The target is a DUF4252 domain-containing protein from Flavobacteriales.

Target sequence: MRLVFILLFLAQVMTTFAQTKAFEDKTWKRAVLKTVRSSNFDYLEKVLLTRDAIVNLQLLEDQKAKLLMLYNSSFSSARDLFDKQMITQRNLGWNNKKVTIVEMRILNEPGVSKKQLFIQVVAARKKYIFRFPNCYIYNENILTTGEVEVQLIPELSN

Starting binder: MLEELREALRRLKRAVDESESDDPAALKFANIWLYNKLRALEKALREAGATEEDLEEARRYKEKAARKYREAKRAREEERRQ

A model of the two together, with the target as the first chain:
Amino acid sequence: MRLVFILLFLAQVMTTFAQTKAFEDKTWKRAVLKTVRSSNFDYLEKVLLTRDAIVNLQLLEDQKAKLLMLYNSSFSSARDLFDKQMITQRNLGWNNKKVTIVEMRILNEPGVSKKQLFIQVVAARKKYIFRFPNCYIYNENILTTGEVEVQLIPELSN
Amino acid sequence: MLEELREALRRLKRAVDESESDDPAALKFANIWLYNKLRALEKALREAGATEEDLEEARRYKEKAARKYREAKRAREEERRQ
């Protein structure tokens, strides 16, 4: 009986690792695409942390309290950060036309439940990385605080 | 100001040294991200009058991130060929 539970747990862990290596989530792809094409944070709604996720994640109580404050404020600080990032990128030549998502990857951090999501975006033939540094897995869904950082990628020689 | 930049340097150095993944694409993205951050930090340190030692350390880690990026990019390409 105990051996069966251990094997099921190991199988579940291995499945989780496989999902985090090759992230292909249509909900995320659509949410990000709409968000960056419109510069409208509201399109992230389906991938934001829910109250249920925050309560049930295995986090310290002060971490949960901070996430609940963010949730209760309708993610106001993450919205402000996004707006500032997009203003900065517009001043550097960001163009909302011909936006495509090239690739999305999750990076696990050792010893922590938090994940980083990296998204390569092409806009007007320039390459960008959108980084969501605060993502969590809940019920096989990847959910975020909505905090995002944007970089124009320099071209490096091979 | 300068002490904040040195703290940022310590954090980015640790991030470069600890960036590990069995997913080459994730490692590729992480290290190009770190390269950009270190490039910007090197400029900020110079403008703030940082010592030659601080600048050399930032430059060394910027190049380390670039090497890890190129290695991960090659591994990504080999993965796709199989």

All structures and outcomes here are computed predictions; no binding was measured.

## Round 1

The binder's Asp23 forms a salt bridge with target Arg105, Ala30 grazes target Leu107 and Phe118, and Tyr35 rests on target Pro154 and Leu156. What do D23H, A30S and Y35N do?

Prediction: The variant underperforms the starting design in silico by far, with no reliable pose. Losing both a charge pair and an aromatic contact may be responsible.

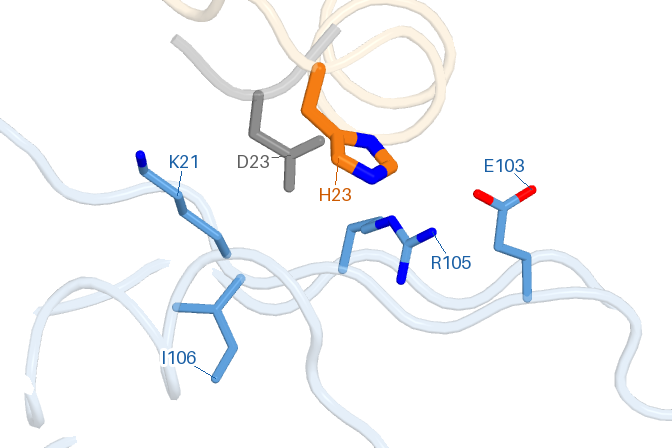
D23H on the earlier pose near target Arg105 and Glu103, with the old side chain gray, the new orange and target residues blue. These views use one predicted model apiece and draw its polar contacts as dashes; only those that persist from model to model count as bonds in the text.

## Round 2

Binder Phe29 lies against target Glu103, Arg105, Phe118, Gln120 and Ile129, while Arg70 touches target Asn158. How do F29W and R70K fare?

Prediction: They underperform heavily in silico, and the placement becomes uncertain. Tryptophan may be too bulky for this site.

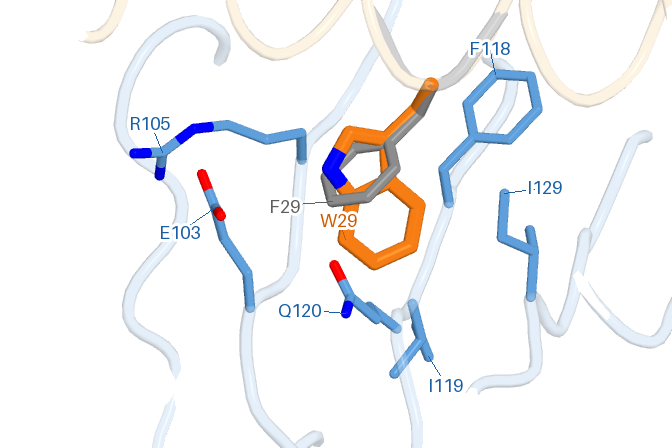
F29W on the earlier pose, near target Arg105, Phe118 and Ile129.

## Round 3

What about F29L at that same site, with E79Q at a position lacking steady target contact?

Prediction: The pair outperforms the start in silico and becomes the incumbent. Leu29 keeps phenylalanine's partners, binder Trp33 gains target Val150, and Tyr35 loses target Pro154. The smaller hydrophobic side chain may let the helix settle better, though its effect is not isolated.

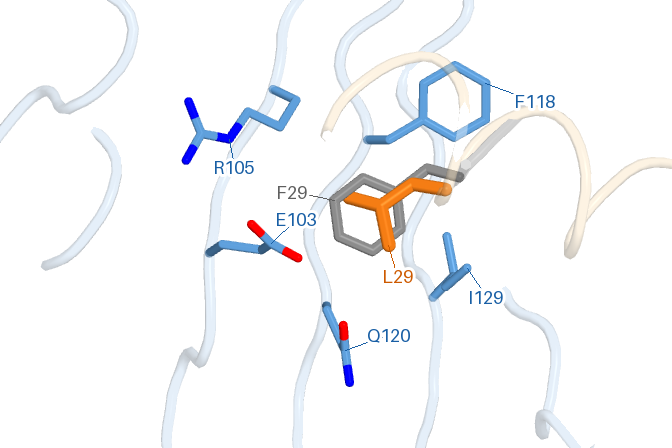
F29L among target Glu103, Arg105, Phe118, Gln120 and Ile129.

## Round 4

Binder Leu27 has no regular partner, and Ala30 now sits on target Phe118. What follows from L27Q and A30N?

Prediction: In silico, the variant roughly matches the incumbent, which stays. Asn30 reaches target Leu107 and Lys28 hydrogen-bonds to target Gln120, but Trp33 loses target Val150 and its backbone hydrogen bond to target Gln151. Gains and losses may cancel.

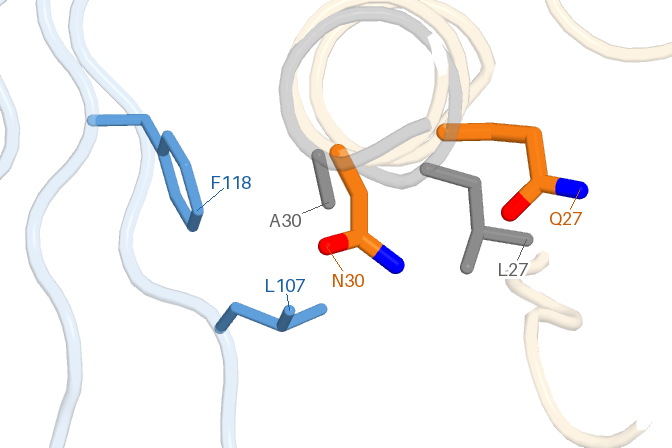
A30N and L27Q, with target Leu107 and Phe118.

## Round 5

Binder Trp33 spreads over target Phe118, Ile129, Arg131 and Glu149 to Gln151. Asn36 meets target Gln151 and Pro154, and Ala30 target Phe118. What comes of A30L, W33H and N36S?

Prediction: No dependable pose emerges, and the design severely underperforms in silico. Histidine probably cannot cover the surface that tryptophan's double ring does.

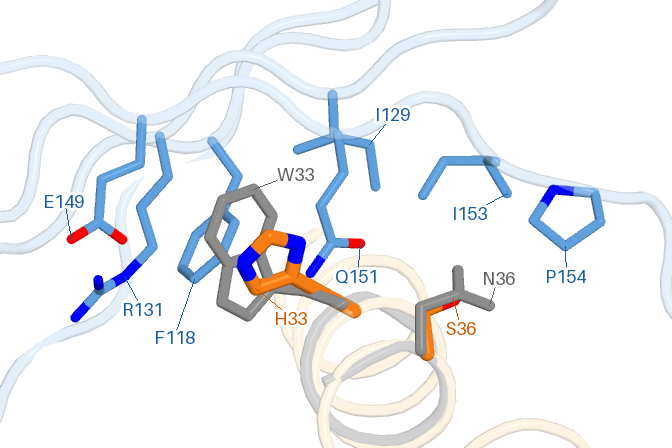
W33H and N36S on the earlier pose, near target Phe118, Gln151 and Pro154.

## Round 6

Binder Ala26 skims target Arg105 to Leu107, Leu29 occupies the site by target Phe118, and Tyr69 touches target Leu156. How do A26V, L29W and Y69L compare?

Prediction: They greatly underperform the incumbent in silico, leaving the docking unresolved. Trp29 again accompanies this result, consistent with crowding.

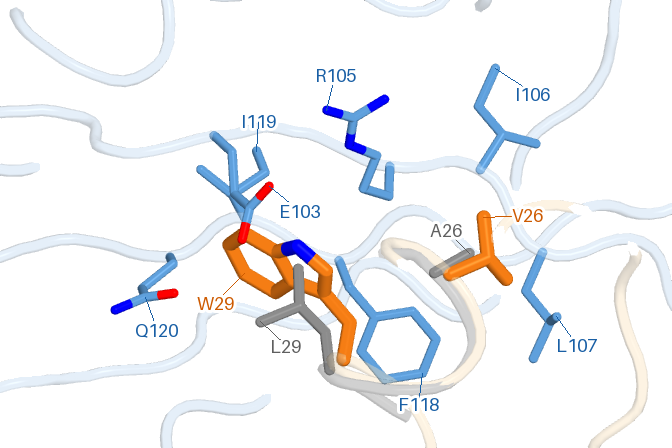
L29W and A26V on the earlier pose, near target Arg105, Leu107 and Phe118.

## Round 7

What if A30N, at the contact with target Phe118, is paired with L38Y, which has no steady target neighbor?

Prediction: This pairing underperforms in silico. Asn30 again finds target Leu107, Trp33 loses the same contacts as in round 4, and Tyr38 stays off the target. The contacts do not explain the drop; Tyr38 might disturb the binder's own packing.

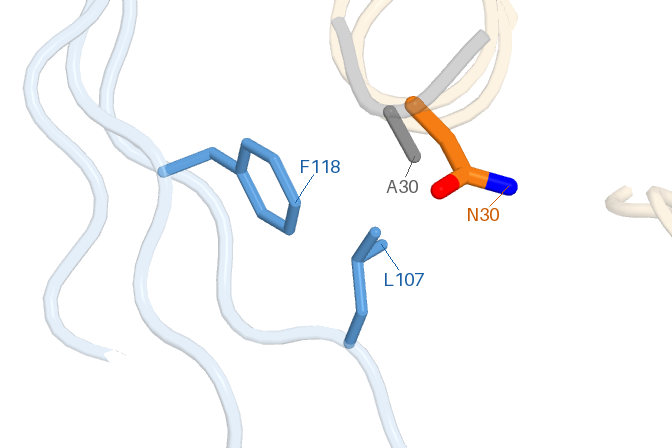
A30N beside target Leu107 and Phe118.

## Round 8

Binder Glu20, in a loop, brushes target Leu107, while Leu27 lacks a partner. What is the effect of E20K and L27Q?

Prediction: The two are about level with the incumbent in silico and are not kept. The pose shifts, leaving Lys20 just touching target Phe17. Ile32 gains target Ile129 and Pro154 while Ala30 loses target Phe118 and Trp33 loses target Ile129, apparently an even trade.

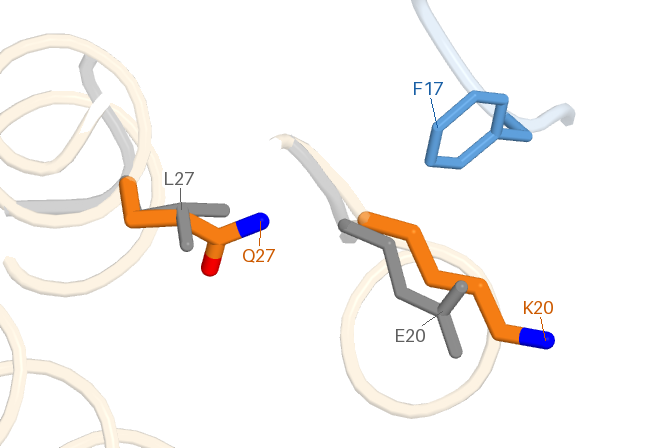
E20K and L27Q with target Phe17, the old binder laid onto the new pose.

## Round 9

Binder Lys37 only grazes target Gln151, and Arg70 target Ser157. How do K37F and R70M turn out?

Prediction: The variant underperforms sharply in silico and has no credible pose. Such faint contacts do not account for this, though exposing hydrophobic groups in place of charges may be unfavorable.

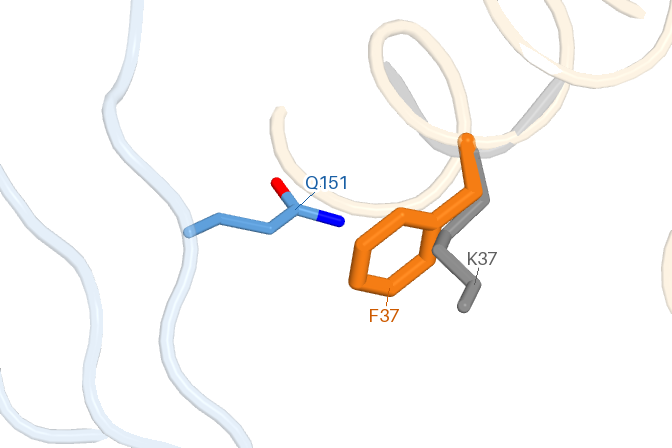
K37F on the earlier pose, near target Gln151.

## Round 10

Binder Asp23 pairs with target Arg105, and Tyr35 leans on target Leu156. Arg76 bridges to target Glu103 but also lies near the like-charged Arg105. What do D23Y, Y35V and R76N bring?

Prediction: They underperform by a wide margin in silico, without a settled pose. Any relief from repulsion is probably outweighed by removing the salt bridges.

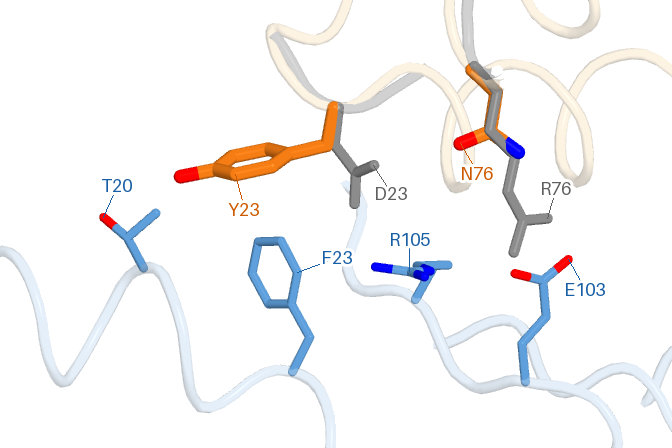
D23Y and R76N on the earlier pose, near target Glu103 and Arg105.

## Round 11

Binder Asn36 sits against target Gln151 and Pro154, Glu20 skims target Leu107, and Leu27 has no lasting contact. What happens with E20Q, L27H and N36R?

Prediction: The complex becomes uncertain and strongly underperforms in silico. A long, charged arginine may not fit where the compact asparagine did.

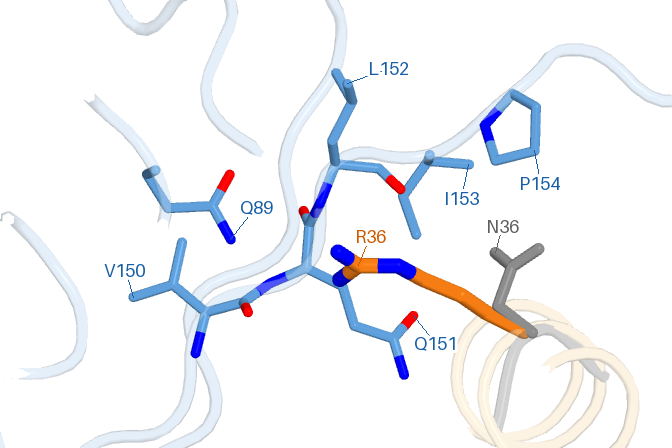
N36R on the earlier pose, near target Gln151 and Pro154.

## Round 12

Binder Ala25 touches target Arg105, Ala26 lies just beside it, and Lys28 forms a salt bridge with target Glu103. How do A25D, A26E and K28R perform?

Prediction: The trio underperforms drastically in silico, with no trustworthy placement. Acids might seem to suit Arg105, but this closely approaching helix turn may lack room for them.

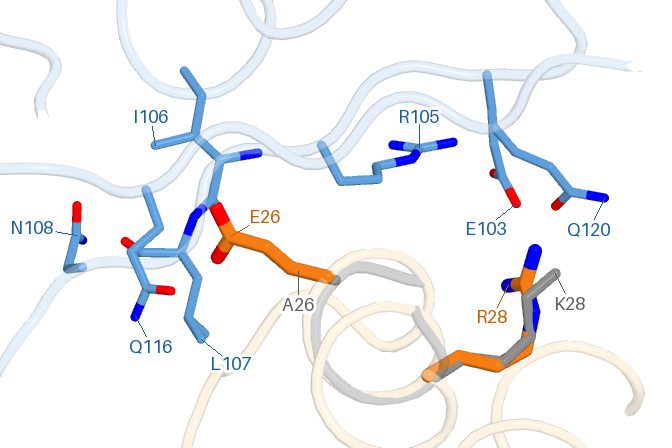
A26E and K28R on the earlier pose, near target Glu103, Arg105 and Leu107.

## Round 13

Binder Ile32 nestles against target Ile153 and Leu156, and Asp23 pairs with target Arg105. Where do D23Y and I32K leave the design?

Prediction: It underperforms by far in silico and cannot be placed reliably. Likely reasons are the broken salt bridge and a charge set against hydrophobic side chains.

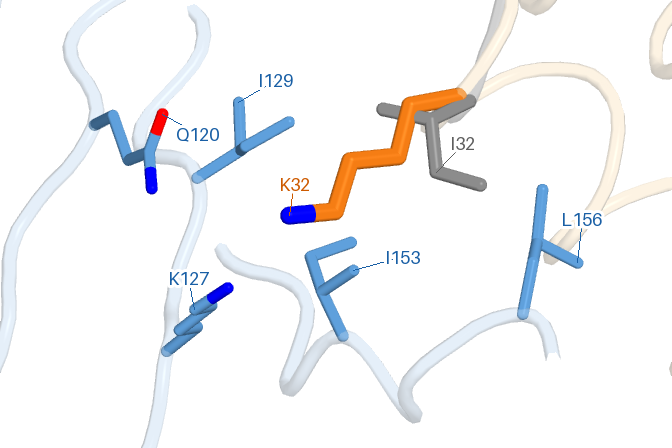
I32K on the earlier pose, near target Ile129, Ile153 and Leu156.

## Round 14

Binder Ala26 skims target Arg105 to Leu107, Leu27 has no steady partner, and Leu29 fills the site by target Phe118. What results from A26G, L27F and L29I?

Prediction: The variant underperforms in silico. The pose shifts, Ile29 lacks leucine's contacts with target Arg105 and Gln120, and Ala25 also leaves that arginine. Isoleucine's branching near the backbone may fit less well, and glycine may loosen the helix.

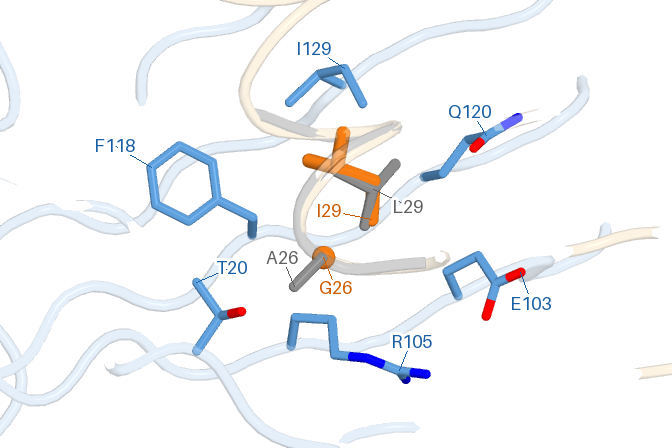
L29I and A26G near target Arg105, Phe118 and Gln120, the old binder laid onto the new pose.

## Round 15

Binder Ala30 and Trp33 share target Phe118, with Trp33 extending to target Gln151, which Lys37 brushes. How do A30K, W33Y and K37M do?

Prediction: In silico they underperform heavily, and no clear pose remains. Tyrosine, though aromatic, may be too narrow to replace tryptophan, but the other mutations could also contribute.

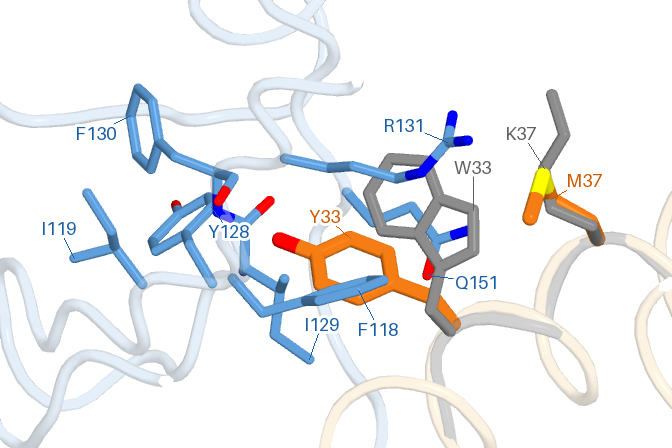
W33Y and K37M on the earlier pose, near target Phe118, Arg131 and Gln151.

## Round 16

Binder Asp23 and Ala25 both contact target Arg105, and Trp33 covers the patch around target Ile129. What do D23Q, A25Q and W33L produce?

Prediction: The result severely underperforms in silico, its docking in doubt. Glutamine lacks aspartate's charge, and leucine probably leaves much of the patch uncovered.

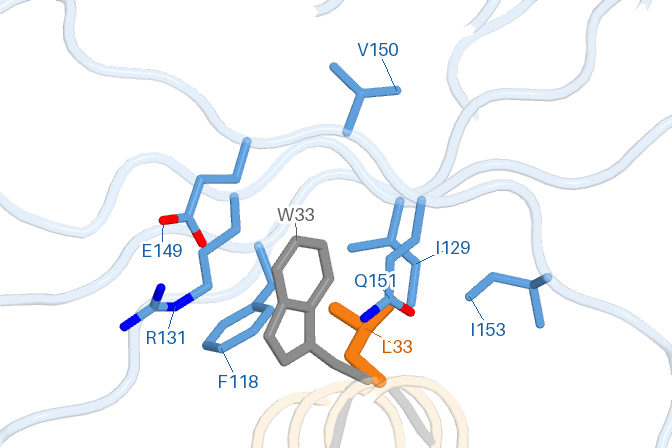
W33L on the earlier pose, near target Phe118, Ile129 and Gln151.

## Round 17

Binder Ala25 rests on target Arg105, Lys28 pairs with target Glu103, and Leu27 has no regular contact. What about A25Q, L27D and K28Q?

Prediction: These greatly underperform in silico, yielding no convincing pose. Crowding at position 25 and the lost charge pair are plausible causes.

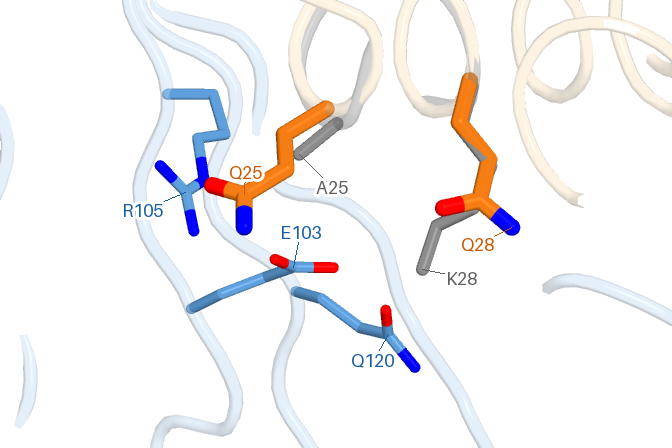
A25Q and K28Q on the earlier pose, near target Glu103 and Arg105.

## Round 18

Binder Glu20 brushes target Leu107, Ala30 sits on target Phe118, and Asn31 makes no steady contact. How do E20K, A30N and N31Y fare?

Prediction: The combination outperforms the incumbent in silico and replaces it. Asn30 spans target Leu107 and Phe118, Ala26 gains Leu107, and Lys20 skims target Leu107 to Glu109, while Tyr31 stays off the target. Fuller coverage of Leu107 may help. E20K and A30N brought no gain in earlier pairings, so no single mutation earns the credit.

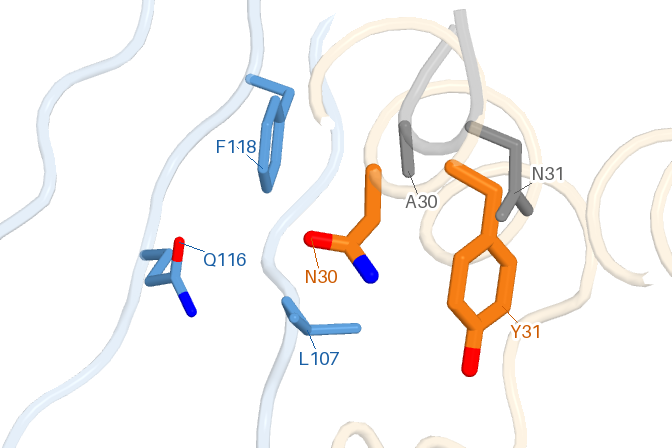
A30N and N31Y, with target Leu107, Gln116 and Phe118.

## Round 19

Binder Asp23 still pairs with target Arg105, and Tyr35 and Tyr69 both touch target Leu156. What follows from D23T, Y35V and Y69G?

Prediction: The variant underperforms steeply in silico, with no secure pose. It probably suffers from losing the salt bridge and the rings around Leu156 together.

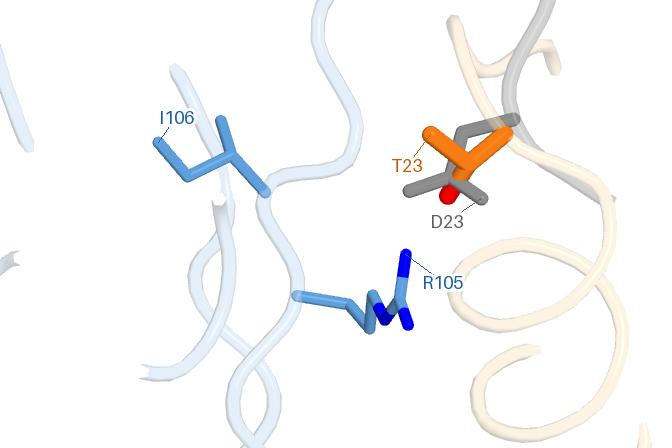
D23T on the earlier pose, near target Arg105 and Ile106.

## What does this target want?

The best design carries F29L and E79Q from round 3 and E20K, A30N and N31Y from round 18. It far outperforms the start in silico, and its interface is predicted with confidence.

Final binder: MLEELREALRRLKRAVDESKSDDPAALKLNYIWLYNKLRALEKALREAGATEEDLEEARRYKEKAARKYREAKRAREEQRRQ

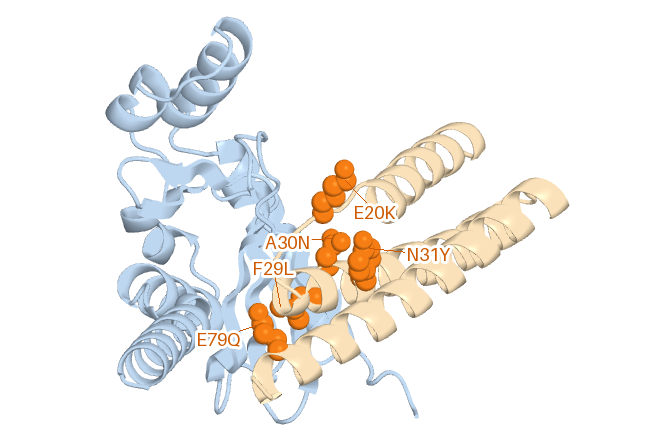
The final complex, target pale blue and binder pale orange, with side chains changed from the start as orange spheres.

The predictions favor a helix laid across the target's strands, with leucine at binder position 29 and tryptophan at 33 covering target Phe118 and Ile129. Asparagine at 30 can extend that coverage to target Leu107. Hydrophobic Ile32, Tyr35 and Tyr69 gather around target Leu156, and the small Ala25 and Ala26 suit the close approach to target Arg105 and Leu107. The binder's Asp23 and Arg76 supply opposite charges for target Arg105 and Glu103.

The models disfavor variants that put tryptophan at 29, shrink Trp33, remove the charge of Asp23, enlarge the alanines at 25 and 26, or put lysine at 32. Because mutations always came in groups, these preferences are inferences about individual positions.